# Editing a nanobody against a DUF1330 protein

The target is a DUF1330 domain-containing protein from Alphaproteobacteria.

Target sequence: MAAYVIVDSHIKNLEGMQEYIDKVGATLQPHGGQPIIAGTNIEIVEGDWNPNRVVVVQFPSMDAAKAWYNSPAYQEILPIRTANTDDKVILVEGL

Starting nanobody, numbered sequentially rather than by an antibody scheme: EVQLVESGGGLVQAGGSLRLSCVASGIEKRTEFEAWYRQPPGNERDWVATIFEGLTSYADSVKGRFTVSRDNAKNTLYLQMNSLEPEDTATYYCWDFFRNIWGQGTLVTVSS

Structure prediction before any mutation:
């Protein structure tokens, strides 16, 4: 059962993000995380919400996605993202 | 198959300029989250510049001399390199962050 980390991405300070950018891919790979959506071409069809860039990272399972998020490697760089962004992040299990 | 191909490298005198290109094939749209890295001979790969949508950032060693940009009509990422120094000698790679794919590289040699 696949799981998805879904991010409404709001980077405030790109220069501050460079270490995160360099390292985040390596944190995903052992857990099978694969970006599958990463676009700004968003059409609001209905509802009062305002996404900026929607990123979807697919994982093989909910357990894999949680293991990634809680991994020492990701936790080490997570503060860089929270300091330099106003990202909104959810984790959703697929069918 | 998605591929990134760099071009525009070569031999240039110190103080000169080069413009590198990175053409993406196999995709209709770039993710707009891309970077240039370089690998000096015998050394590790170093970050040079990043472009995220309309935002750019640069390593301190190249600020004011290098400019990253893109031309969406040509599906091409550029690195304009001015005031080149011998320390800029390296193989230059473009990188698509989300796809985690690298080009083959283009060699830049800056002679004194």
């Amino acid at each position: 059962m696949a799981a998805y980390v879904i991010v409404d991405s709001h980077i405030k300070n790109l220069e501050g993000m460079q270490e995160y950018i360099d390292k985040v891919g390596a944190t995903l790979q052992p857990h099978g995380g694969q970006p599958i959506i990463a676009g700004t071409n968003i059409e609001i069809v209905e509802g009062d919400w305002n996404p900026n860039r929607v990123v979807v990272v697919q994982f093989p399972s909910m357990d894999a996605a949680k293991a990634w998020y809680n991994s020492p490697a990701y936790q080490e760089i997570l503060p860089i993202r929270t300091a330099n962004t106003d990202d909104k992040v959810i984790l959703v299990e697929g069918l | 198959e998605v591929q990134l191909v760099e071009s525009g490298g070569g031999l240039v005198q110190a103080g000169g300029s080069l413009r590198l290109s990175c053409v993406a094939s196999g995709i209709e749209k770039r993710t707009e989250f891309e970077a240039w890295y370089r690998q000096p001979p015998g050394n590790e790969r170093d970050w040079v510049a990043t472009i995220f949508e309309g935002l750019t950032s640069y390593a301190d060693s190249v600020k004011g001399r290098f400019t990253v940009s893109r031309d969406n009509a040509k599906n091409t990422l550029y690195l304009q390199m001015n005031s080149l120094e011998p320390e800029d000698t390296a193989t230059y790679y473009c990188w698509d962050f989300f796809r985690n794919i690298w080009g083959q590289g283009t060699l830049v040699t800056v002679s004194s």

Every structure and every change in binding here is a computed prediction, not a measurement.

## The binder's aromatic residues and their surroundings

Trial 1. Would you expect F33->W, in CDR1, to help the binder engage the target?

Result: No, it is predicted to hinder engagement severely. Binder F33 rests against I21 on a target helix, and with tryptophan the complex has no reliable predicted arrangement. The larger double ring may not fit the space that phenylalanine fills. The starting design remains the incumbent, meaning the best design so far.

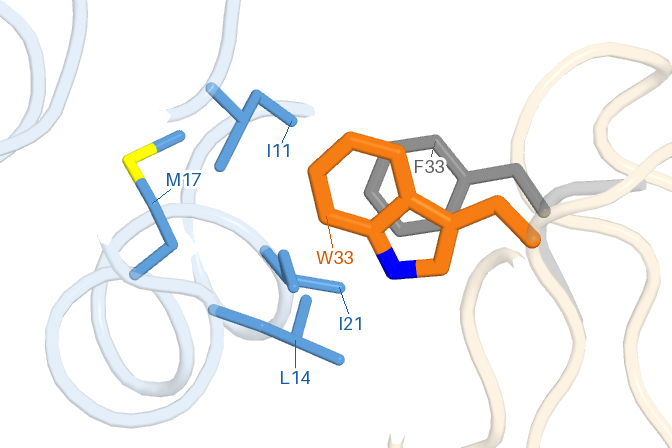
F33->W near target I11, L14, M17 and I21, with the old side chain in gray, the new one in orange and target residues in blue. Each close-up shows one of several predicted models, with close polar atoms joined by dashes; a bond that most other predictions lack is treated as absent in the text.

Trial 2. Does S57->T, in CDR2, undermine what the incumbent already does well?

Result: Yes, predicted binding is far worse. Binder S57 lies against the target's helical L14 and E15. Threonine keeps the hydroxyl but adds a methyl branch near the backbone, and the binder's placement becomes uncertain, which suggests there is little spare room here.

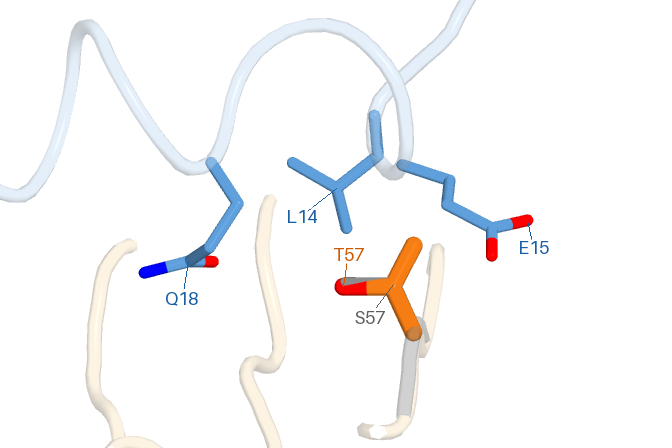
S57->T overlaid on the earlier pose, beside target L14, E15 and Q18.

Trial 3. How does F98->W, in CDR3, compare with the incumbent in predicted affinity?

Result: It falls far short. Binder F98 sits against A38, R53 and V55 on the target's strands. The tryptophan variant finds no convincing docking position, so being aromatic is apparently not enough, and ring size or shape may matter.

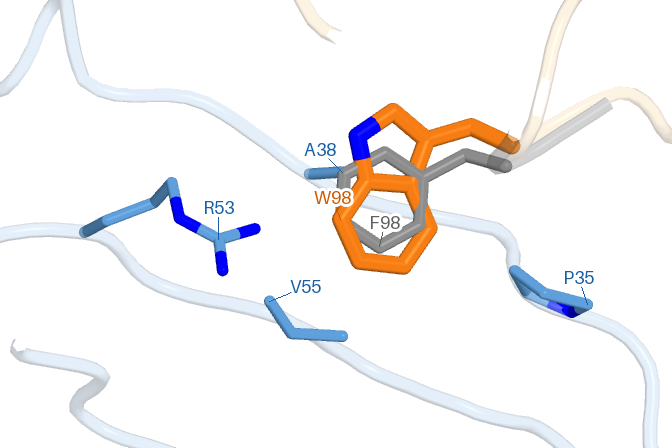
F98->W with target P35, A38, R53 and V55.

Trial 4. Is T31->L, in CDR1, an edit you would regret ordering?

Result: Probably, as modelled binding gets much worse. Binder T31 hydrogen-bonds to target R53 through its backbone. Leucine could in principle keep that bond, yet the variant cannot be placed reliably. Its bulkier side chain may disturb how the loop sits.

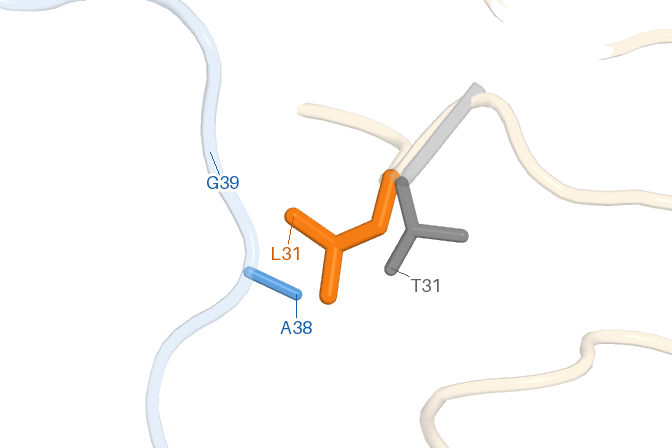
T31->L overlaid on the earlier pose, near target A38 and G39.

## Against the target's helical face

Trial 5. Would you expect S57->I, in CDR2, to help engagement?

Result: No, it is predicted to hinder it greatly. Serine's fit against target L14 and E15 again gives way to an uncertain complex. Isoleucine and threonine differ in polarity but both branch at the first side-chain carbon, making that added bulk a plausible shared problem.

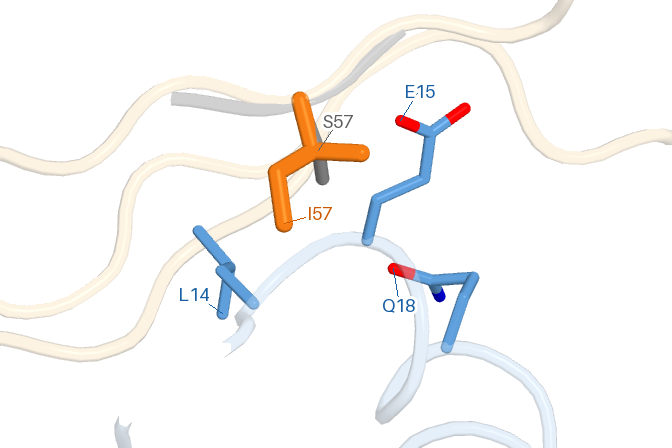
S57->I superimposed on the earlier pose, with target L14, E15 and Q18.

Trial 6. Does L55->F, in CDR2, undermine the incumbent's strengths?

Result: Yes, computed binding drops sharply. Binder L55 makes a hydrophobic contact with target L14, while the variant has no dependable binding geometry. Phenylalanine is also hydrophobic, but its flat, rigid ring may suit this spot less well.

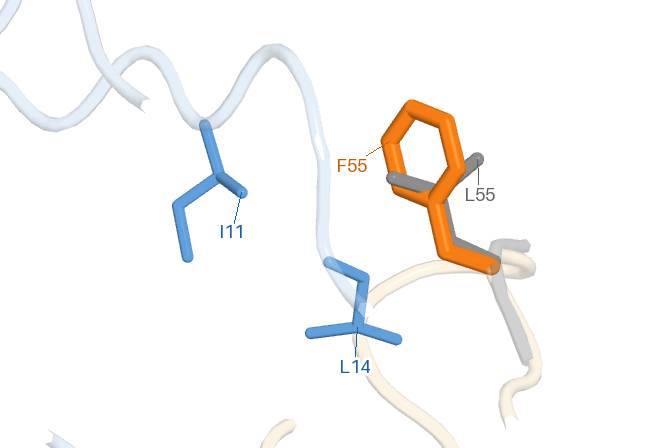
L55->F overlaid on the earlier pose, next to target I11 and L14.

Trial 7. How does W95->V, in CDR3, measure up to the incumbent in expected affinity?

Result: It falls short by a wide margin. Binder W95 leans on target I21, and with valine no clear docking emerges. The much shorter side chain probably cannot cover the same hydrophobic surface.

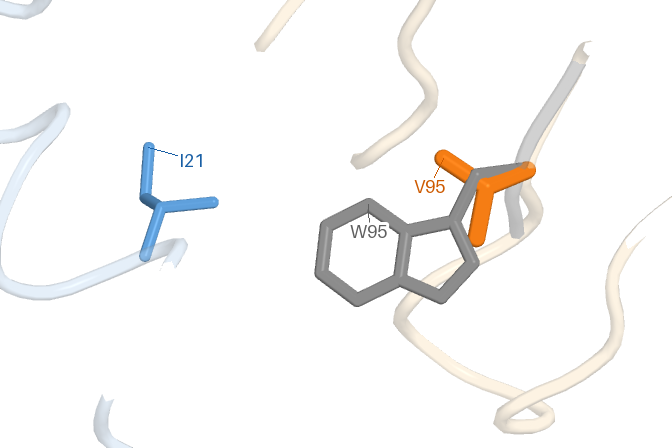
W95->V superimposed on the earlier pose, with target I21.

Trial 8. Would you regret ordering F97->Y, in CDR3?

Result: Probably, since predicted binding gets worse. Binder F97 nestles against target I21 and V24, whereas the tyrosine variant's position is uncertain. The added hydroxyl may be costly to bury against side chains that offer it no hydrogen bond. The starting design is still the incumbent.

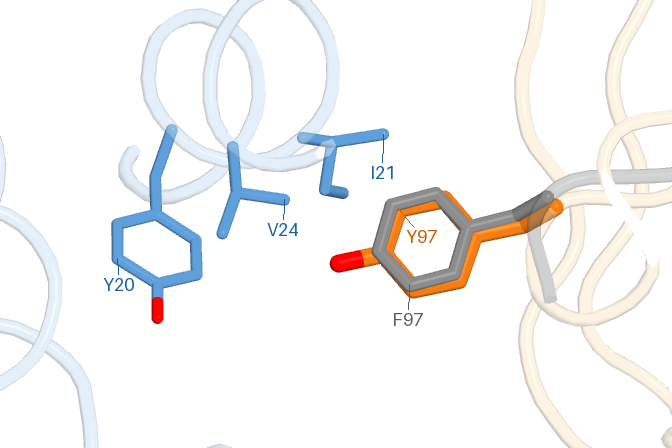
F97->Y beside target Y20, I21 and V24.

## The rim of the interface

Trial 9. Would you expect G54->D, in CDR2, to help the binder engage?

Result: Yes, it is predicted to help. Neither glycine nor aspartate keeps a consistent contact with the target, so contacts do not explain the gain. An effect on loop flexibility or overall charge is possible. The edit is carried forward in the new incumbent.

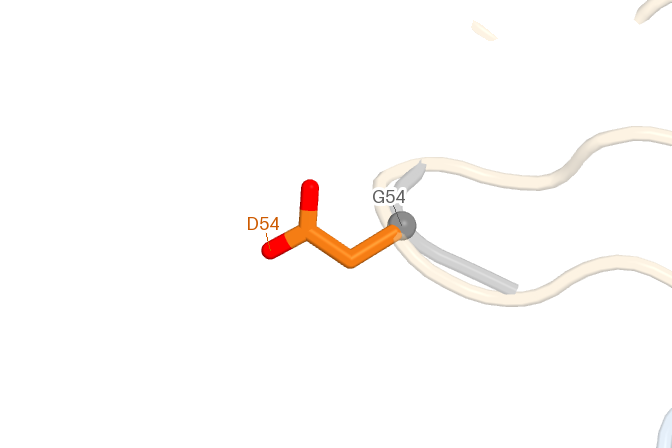
G54->D, with no target residue close enough to draw.

Trial 10. Does R30->N, in CDR1, undermine what this incumbent does well?

Result: No, it builds on it, with better predicted binding. Binder R30 only grazes target T40, and asparagine has no lasting target contact. Packing between binder F33 and target I11 is also lost, so the contacts offer no reason for the improvement. N30 joins D54 in the incumbent.

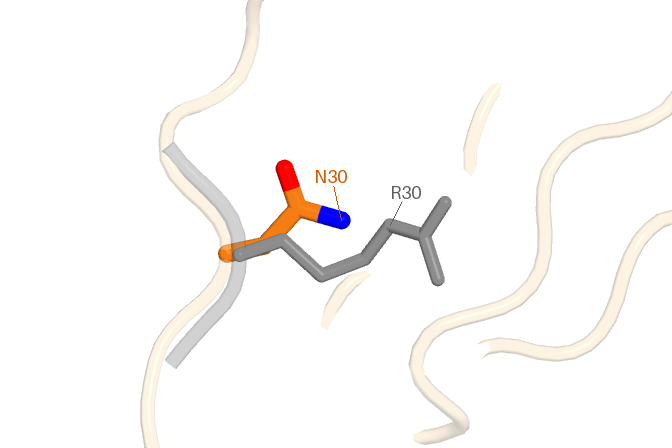
R30->N, with no target residue near enough to appear.

## Around target R53 and the strands

Trial 11. How does F52->I, in CDR2, compare with the incumbent in modelled affinity?

Result: It falls far short. Binder F52 touches target I11, L14 and R53, while isoleucine keeps I11 and L14 but no longer reaches R53. The hydrogen bonds from binder T31's backbone to target R53 and from binder Y37 to target Q18 also disappear. Binder E32 gains a hydrogen bond to target T40, and binder L55 now meets target I11, but these apparently do not compensate.

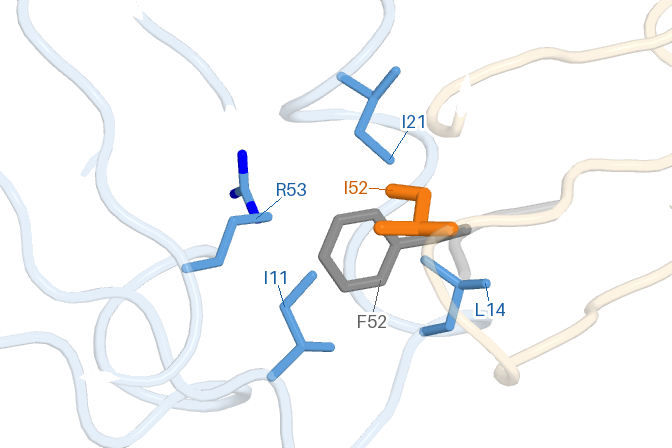
F52->I among target I11, L14, I21 and R53.

Trial 12. With N30 and D54 in the binder, is F98->W an edit you would regret ordering?

Result: Probably, because computed binding gets worse. In this background both phenylalanine and tryptophan lie against target P35, A38 and V55. Those unchanged partners do not explain the loss, but both trials of this CDR3 edit favor the smaller ring, and F98 stays.

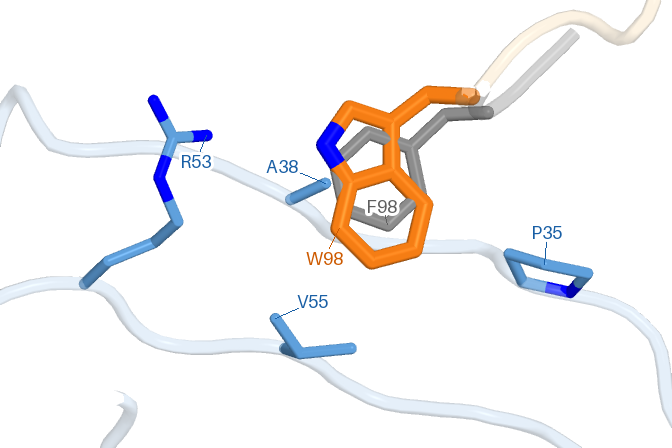
F98->W against target P35, A38, R53 and V55.

Trial 13. Would you expect F52->N, in CDR2, to help engagement?

Result: Yes, the prediction is that it helps. Asparagine gives up phenylalanine's contact with target I11, stays against L14, and replaces packing on R53 with a hydrogen bond. Binder F33 meanwhile regains its contact with target I11.

Asparagine's amide oxygen is a natural acceptor for arginine. Taken with the isoleucine trial, this suggests that engaging target R53 matters more here than being hydrophobic. The incumbent now carries N30, N52 and D54.

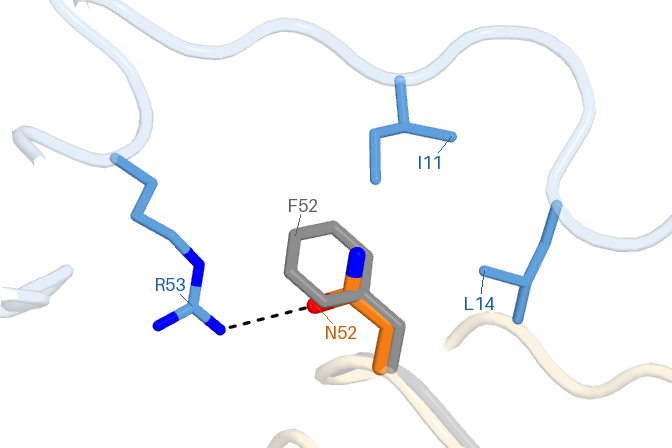
F52->N with target I11, L14 and R53.

Trial 14. Does E53->D, in CDR2, undermine the incumbent?

Result: Yes, predicted binding suffers badly. Binder E53 rests on target T40 and forms a salt bridge with target R53. Aspartate has the same charge, yet gives no trustworthy pose. Being one methylene shorter, it may lack the reach for those contacts.

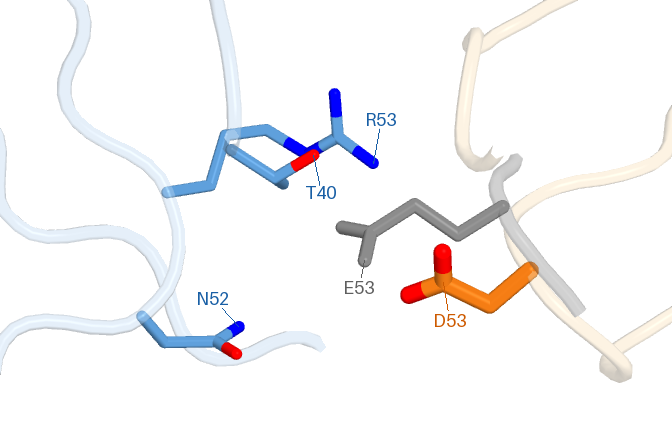
E53->D near target T40, N52 and R53.

## The CDR1 edge and the base of CDR2

Trial 15. How does N30->R, which restores the original CDR1 residue, compare with the incumbent in predicted affinity?

Result: It falls far behind. Binder N30 has no stable target contact to lose, yet with arginine the docking becomes uncertain. Swaps in both directions thus favor asparagine, perhaps through charge or loop shape, although the contacts leave the cause open.

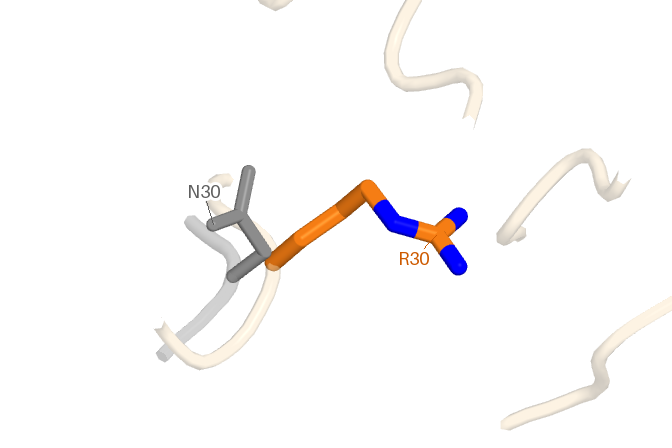
N30->R overlaid on the earlier pose, with no target residue close enough to show.

Trial 16. Would you regret ordering K29->S, in CDR1?

Result: Probably, as expected binding gets far worse. Binder K29 just brushes N41 in a target loop, and the serine variant has no well-defined placement. So light a contact does not readily explain so large a loss.

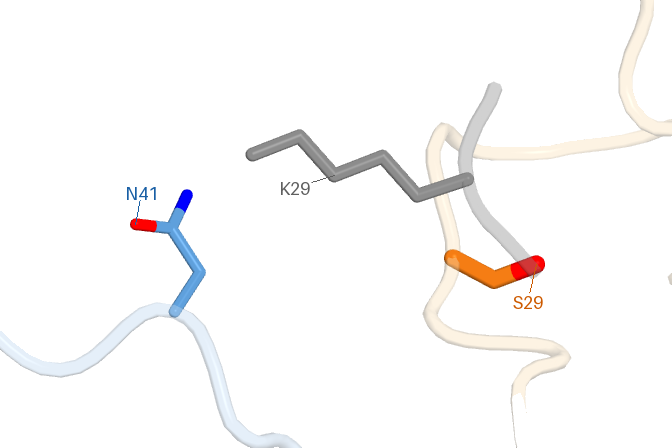
K29->S beside target N41.

Trial 17. Would you expect T50->V, in CDR2, to help the binder engage?

Result: No, it is predicted to hinder engagement severely. Binder T50 touches target L14 and hydrogen-bonds to target Q18. Valine has nearly the same shape, with a methyl in place of the hydroxyl, but yields no reliable complex. That points to the hydroxyl as the important feature.

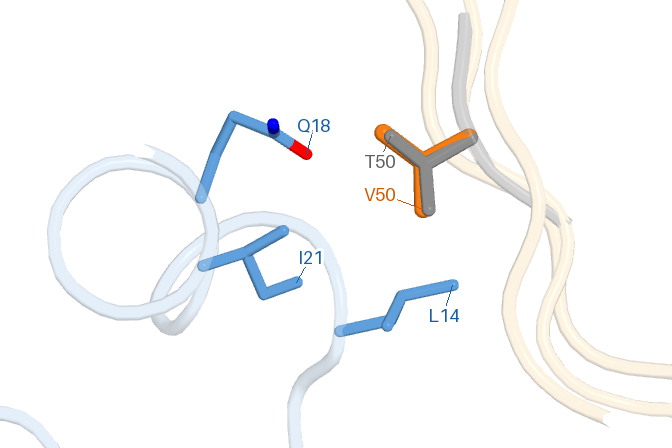
T50->V superimposed on the earlier pose, with target L14, Q18 and I21.

## The whole interface

The best design is the incumbent from trial 13, which carries R30->N, F52->N and G54->D. It is predicted to bind far better than the starting nanobody, and its interface is modelled with confidence.

Final sequence: EVQLVESGGGLVQAGGSLRLSCVASGIEKNTEFEAWYRQPPGNERDWVATINEDLTSYADSVKGRFTVSRDNAKNTLYLQMNSLEPEDTATYYCWDFFRNIWGQGTLVTVSS

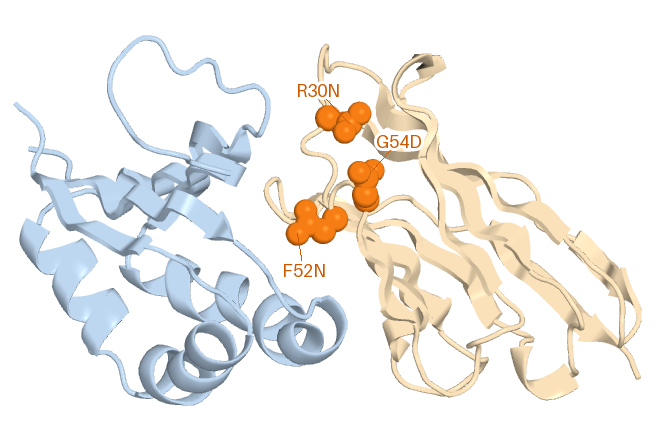
The whole final complex, with the target in pale blue, the binder in pale orange and the side chains that differ from the start as orange spheres.

On the target's helical face, the predictions favor closely fitted hydrophobic side chains alongside polar partners. Binder F33, W95 and F97 gather around target I21, while binder L55 and a small, unbranched S57 meet target L14. Binder position 50 appears to need its hydroxyl for target Q18. In the framework, binder Y37 and W47 also hydrogen-bond to target Q18, Y37 reaches target D22, and binder K63 pairs with target E15, although no trial tests these residues.

On the strands, the favored design surrounds target R53 with a backbone hydrogen bond from binder T31, a small hydrogen-bonding amide at N52 and a full-length glutamate at E53. Phenylalanine at binder position 98 covers the neighboring target A38 and V55. At the rim, the predictions prefer binder K29, N30 and D54, for reasons that direct contacts do not reveal.

The predictions argue against larger side chains at binder positions 31, 33, 55, 57 and 98, an added hydroxyl at 97, and shorter side chains at 29, 53 and 95. They also disfavor valine at 50 and isoleucine at 52, which offer only hydrocarbon where target Q18 and R53 can make hydrogen bonds.